The target is the head-tail adaptor protein.

Target sequence: MQAGKLKDRVTLYGARTGENEPSWPVVGTAWAGFQEPRSVGRAEPSGIRAVDSTFVRMRYRPDVEQGQLIQRGADWYIIESVEPGQSRSELAISARRIIGHAAQYRQKSEVVDVPVLAFLTRENIYVGPMNEPRYQIELFQPQLPYPWGRRGDQITTRGVTYVVDGVVEGSDDGVTLRVMGTV

Starting binder: PRLSEAQLEALRAVAAEVDPELGAELAELVRDVGEFFEGKTPSGAEVYVFLSDEDEDGEALFLTVRTPDGEYFYFRLNLRTNRARELEPDEDD

All structures and binding outcomes here are computer predictions, not measurements.

In the first trial, what does D93H do? The binder's terminal Asp93 forms a salt bridge with target Arg59, but also lies against the like-charged target Glu90.

Prediction: The variant is a poorer predicted binder. His93 makes no lasting contact, so losing the bridge probably outweighs any relief from repulsion. The starting binder remains the working design.

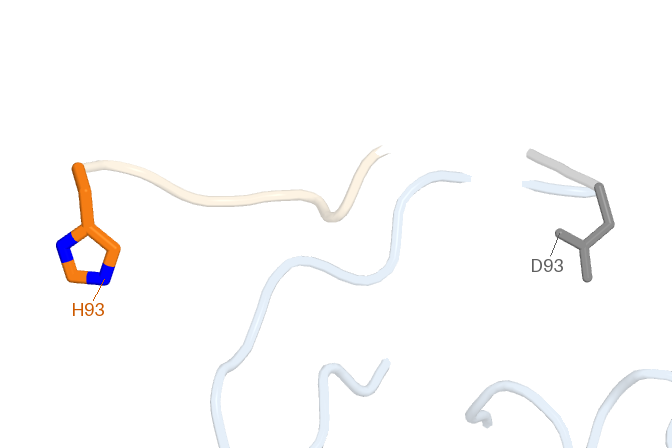
D93H, with the old binder laid onto the new pose, the old side chain gray and the new orange; target residues, blue in close-ups, are too distant to appear. Only one of the repeated predictions is pictured each time, with dashes for its possible hydrogen bonds; the discussion ignores those that don't recur across predictions.

What about E54D, which shortens a binder loop residue with no steady hold on the target?

Prediction: The replacement is predicted to be harmless, but brings no gain and is not kept. Asp54 retains the charge and likewise stays off the interface.

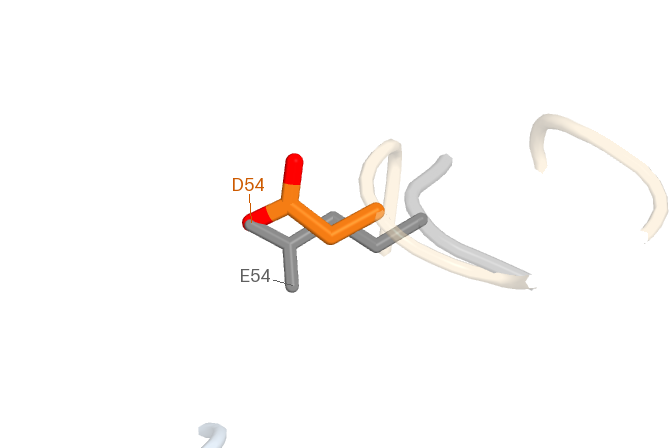
E54D, with no target residue near enough to draw.

How does Y72N fare? Tyr72, on the binder's fourth strand, rests against target Arg61, Pro62 and Asp63 and hydrogen-bonds to that aspartate.

Prediction: It is predicted to be severely damaging, and the binder cannot be placed reliably. Asparagine can hydrogen-bond, but probably cannot cover this target loop as a ring does.

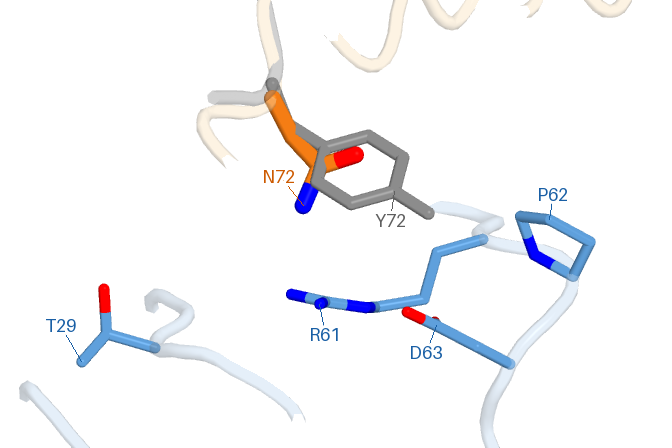
Y72N beside target Thr29, Arg61, Pro62 and Asp63.

What happens with F50Y, F62Y and P89N together? On the binder's strands, Phe50 touches target Tyr60, Arg88 and Ser89, and Phe62 touches Ser89. The binder's loop residue Pro89 meets target Trp31.

Prediction: The set is predicted to be tolerated, without improvement, and is left behind. All three keep their partners, the tyrosines presumably because the rings survive. Binder Asp90 gains packing and hydrogen bonds with target Leu6, while binder Asp93 leaves target Glu90.

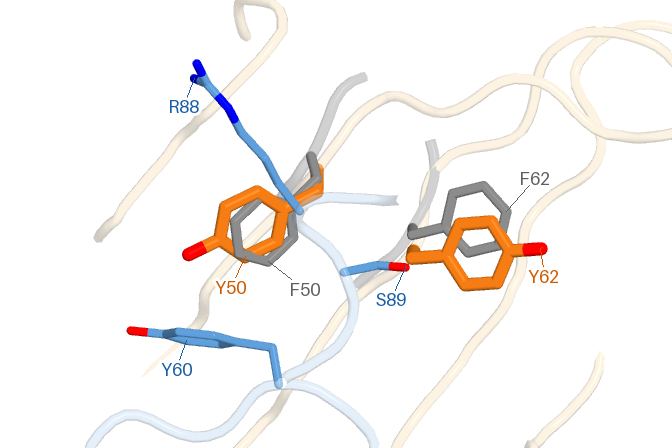
F50Y and F62Y with target Tyr60, Arg88 and Ser89.

What follows from T64I, Y74E and D90E? The binder's strand residues Thr64 and Tyr74 both hydrogen-bond to the backbone of target Tyr60, and pack against target Tyr60 and Arg59 respectively. Binder Asp90 only grazes target Lys5 and Leu6.

Prediction: This is a far poorer predicted binder, with no trustworthy placement. Removing two hydroxyls and a ring may undo the grip around target Tyr60, though no single replacement can be blamed.

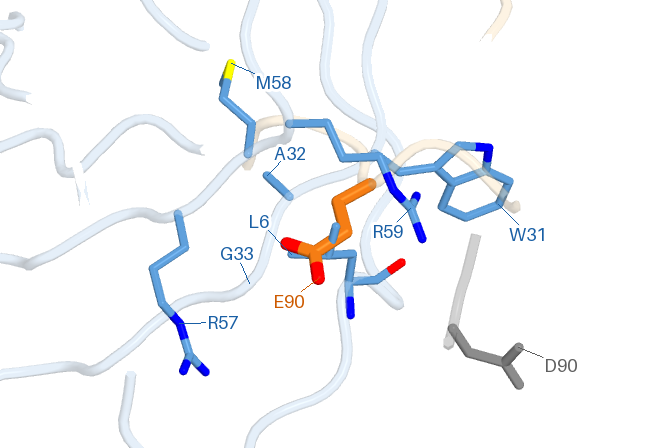
D90E, overlaid on the earlier pose, near target Leu6, Trp31, Arg57 and Arg59.

How do Y48W, Y72R and E91D combine? Tyr48, on the binder's second strand, lies against target Tyr60 and Pro62, and binder Tyr72 covers target Arg61 to Asp63. The backbone of binder Glu91 hydrogen-bonds to target Arg59.

Prediction: The combination is predicted to be very harmful, leaving the binding arrangement uncertain. Losing the Tyr72 ring is a plausible cause, but this trial cannot separate the three.

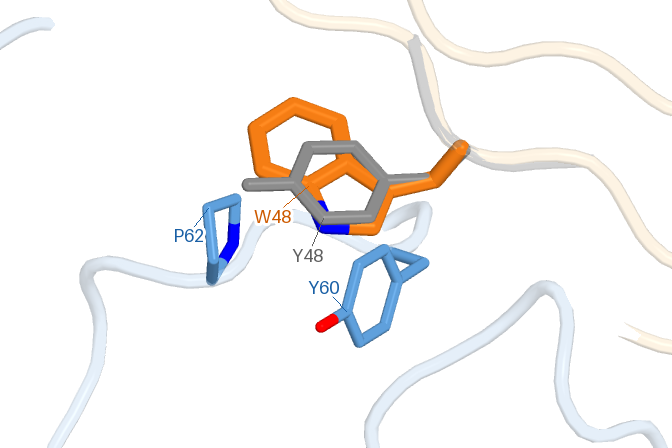
Y48W, overlaid on the earlier pose, with target Tyr60 and Pro62.

And Y72R alone, putting a positive charge where the binder's tyrosine meets target Arg61, Pro62 and Asp63?

Prediction: Severe damage is predicted, with no dependable pose, so this replacement could account for the previous result. Arginine might pair with target Asp63, but it lacks the ring and could repel target Arg61.

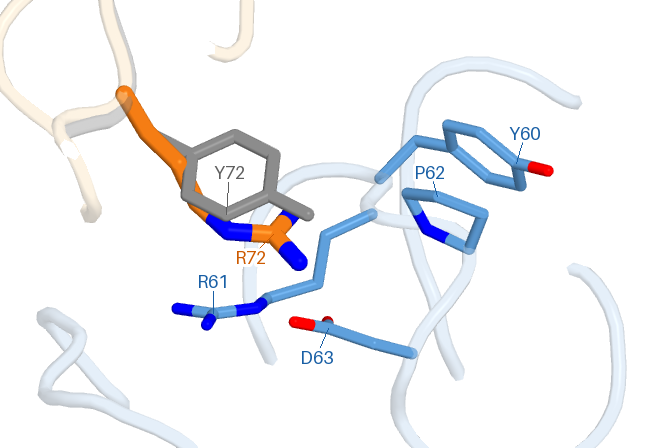
Y72R, overlaid on the earlier pose, with target Tyr60 through Asp63.

What does L87H do in the binder's tail, where Leu87 leans on target Arg59?

Prediction: It is predicted to be harmful. His87 still packs there and adds a hydrogen bond, but binder Asp93 loses its salt bridge to Arg59 and its packing on target Glu90. The new bond seemingly costs more than it supplies.

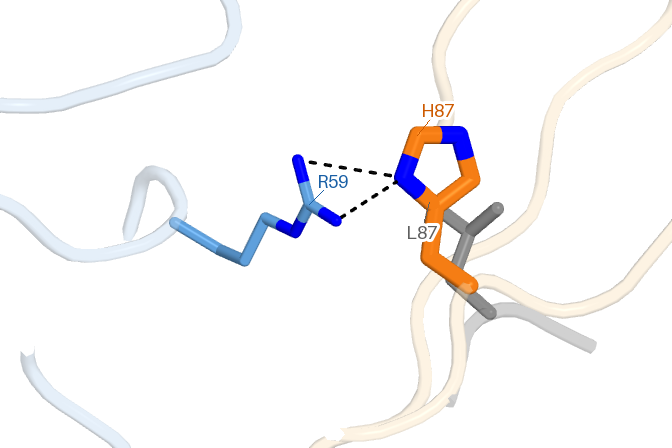
L87H with target Arg59.

What if that same leucine against target Arg59 becomes its isomer, through L87I?

Prediction: The result is a much poorer predicted binder, with no convincing placement. Isoleucine is similarly hydrophobic, so its branching next to the backbone may disturb the tail's shape.

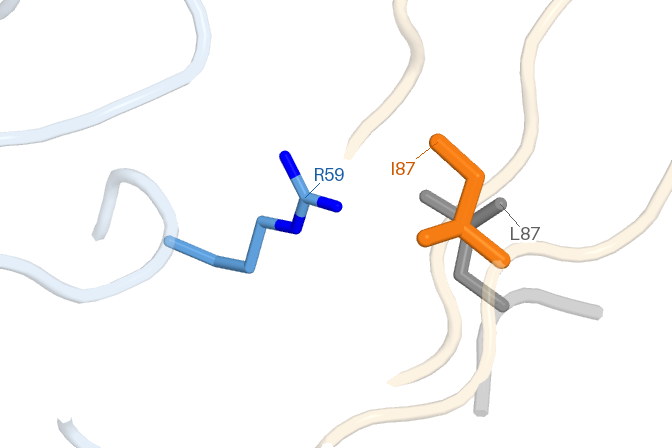
L87I with target Arg59.

How does Y72K compare, with a flexible amine-tipped chain replacing the binder's ring on target Arg61, Pro62 and Asp63?

Prediction: It is predicted to be highly damaging, and the pose becomes unreliable. A possible salt bridge to target Asp63 apparently cannot substitute for flat packing.

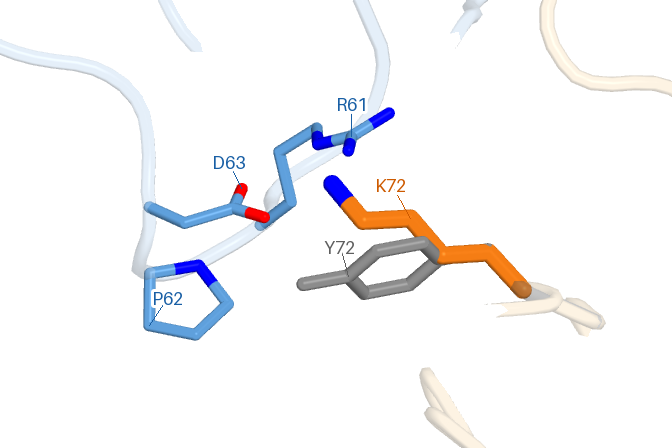
Y72K, overlaid on the earlier pose, with target Arg61, Pro62 and Asp63.

What comes of Y72E, E88D and D93N? Binder Tyr72 covers the target's Pro62 loop, while target Arg59 engages both the backbone of binder Glu88 and the charge of binder Asp93.

Prediction: Together they are predicted to be very harmful, and no credible complex emerges. Losing the ring could suffice, which leaves the tail replacements unjudged.

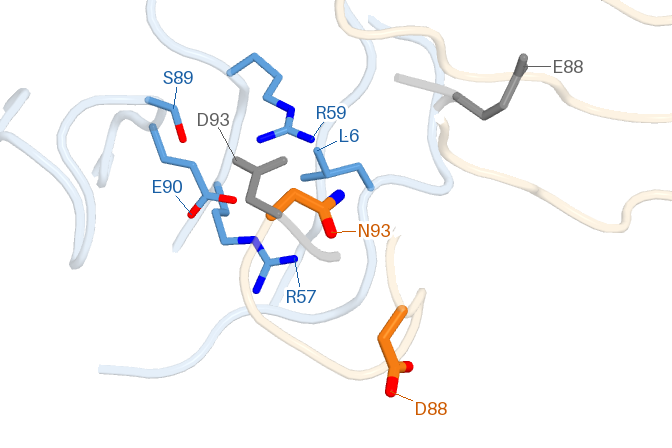
D93N and E88D near target Leu6, Arg57, Arg59, Ser89 and Glu90.

What about E59P, T64A and D93N? The binder's loop residue Glu59 has no lasting target contact, its Thr64 packs and hydrogen-bonds with target Tyr60, and its Asp93 bridges to target Arg59 beside target Glu90.

Prediction: This is a better predicted binder and becomes the working design. Pro59 stays off the interface, Ala64 just brushes target Tyr60, and Asn93 hydrogen-bonds to target Arg59 and Ser89. Binder Phe62 gains packing on Arg59, while binder Tyr72 loses its bond to target Asp63. Asparagine may help by holding Arg59 without repelling Glu90, as histidine could not, but the credit cannot be divided.

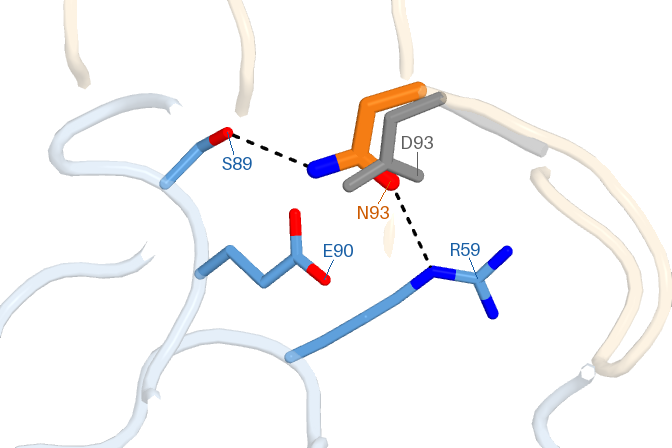
D93N with target Arg59, Ser89 and Glu90.

How does this working design take Y72Q, L87Y and D90Q? Its Tyr72 packs against target Arg61 and Pro62, its Leu87 meets target Arg59, and its Asp90 skims target Lys5 and Leu6.

Prediction: The set is predicted to be severely damaging, with the binder's position unresolved. Positions 72 and 87 have each proved sensitive alone, so either could be responsible.

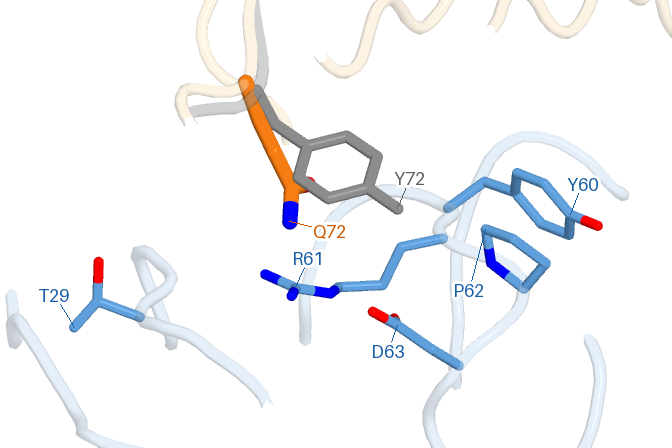
Y72Q, overlaid on the earlier pose, with target Thr29 and Tyr60 through Asp63.

What do R66F, E71N and L87Q bring? On the binder's strands, Arg66 has no steady target partner and Glu71 forms a salt bridge with target Arg9. Binder Leu87 rests on target Arg59.

Prediction: They make a far poorer predicted binder that cannot be placed with confidence. Removing the bridge or disturbing the tail may explain it, though neither is isolated.

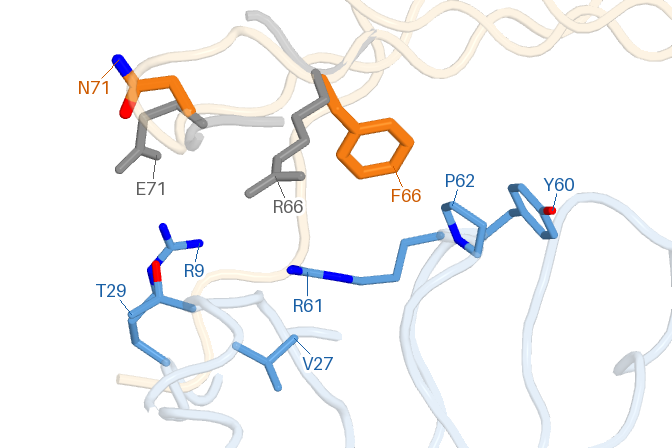
R66F and E71N, overlaid on the earlier pose, near target Arg9, Thr29, Tyr60 and Arg61.

What does E88G do, removing the side chain from a binder residue whose backbone hydrogen-bonds to target Arg59?

Prediction: It is predicted to be advantageous and joins the working design. Gly88 keeps the backbone bond, binder Pro89 now packs against target Leu6, and binder Leu87 leaves Arg59. Glycine's flexibility probably lets the tail settle differently.

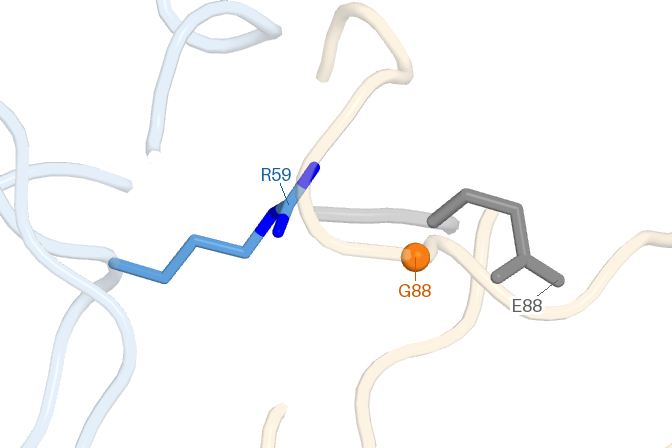
E88G with target Arg59.

The best design carries E59P, T64A, E88G and D93N, and is a far better predicted binder than the start, with a confidently modelled interface.

Final sequence: PRLSEAQLEALRAVAAEVDPELGAELAELVRDVGEFFEGKTPSGAEVYVFLSDEDEDGPALFLAVRTPDGEYFYFRLNLRTNRARELGPDEDN

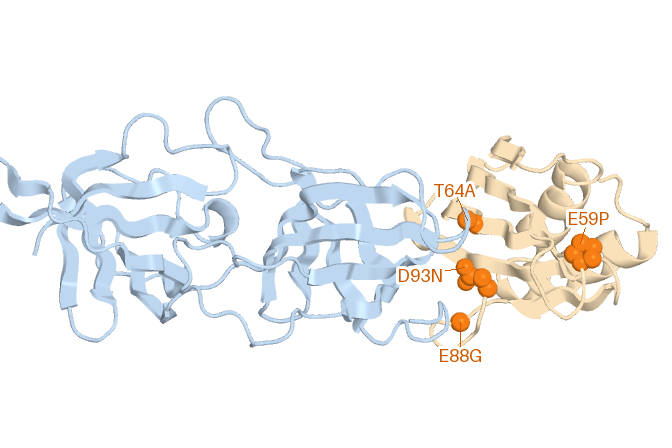
The final complex, target pale blue and binder pale orange, with changed side chains as orange spheres.

What does this target want? The predictions favor aromatic rings at binder positions 48, 50, 62, 72 and 74, covering target Arg59 through Pro62, Arg88 and Ser89. Tyr72 has the strongest support, Tyr74 adds a hydrogen bond to the target backbone, and binder Glu71 supplies an acid for target Arg9.

In the binder's tail, they favor flexible Gly88, backbone bonds from positions 88 and 91 to target Arg59, and Pro89 against target Leu6 and Trp31. Neutral, polar Asn93 suits target Arg59 and Ser89, though its benefit is seen only in combination. They argue against histidine at 93, trading the ring at 72 for a polar or charged chain, and replacing Leu87, even with isoleucine.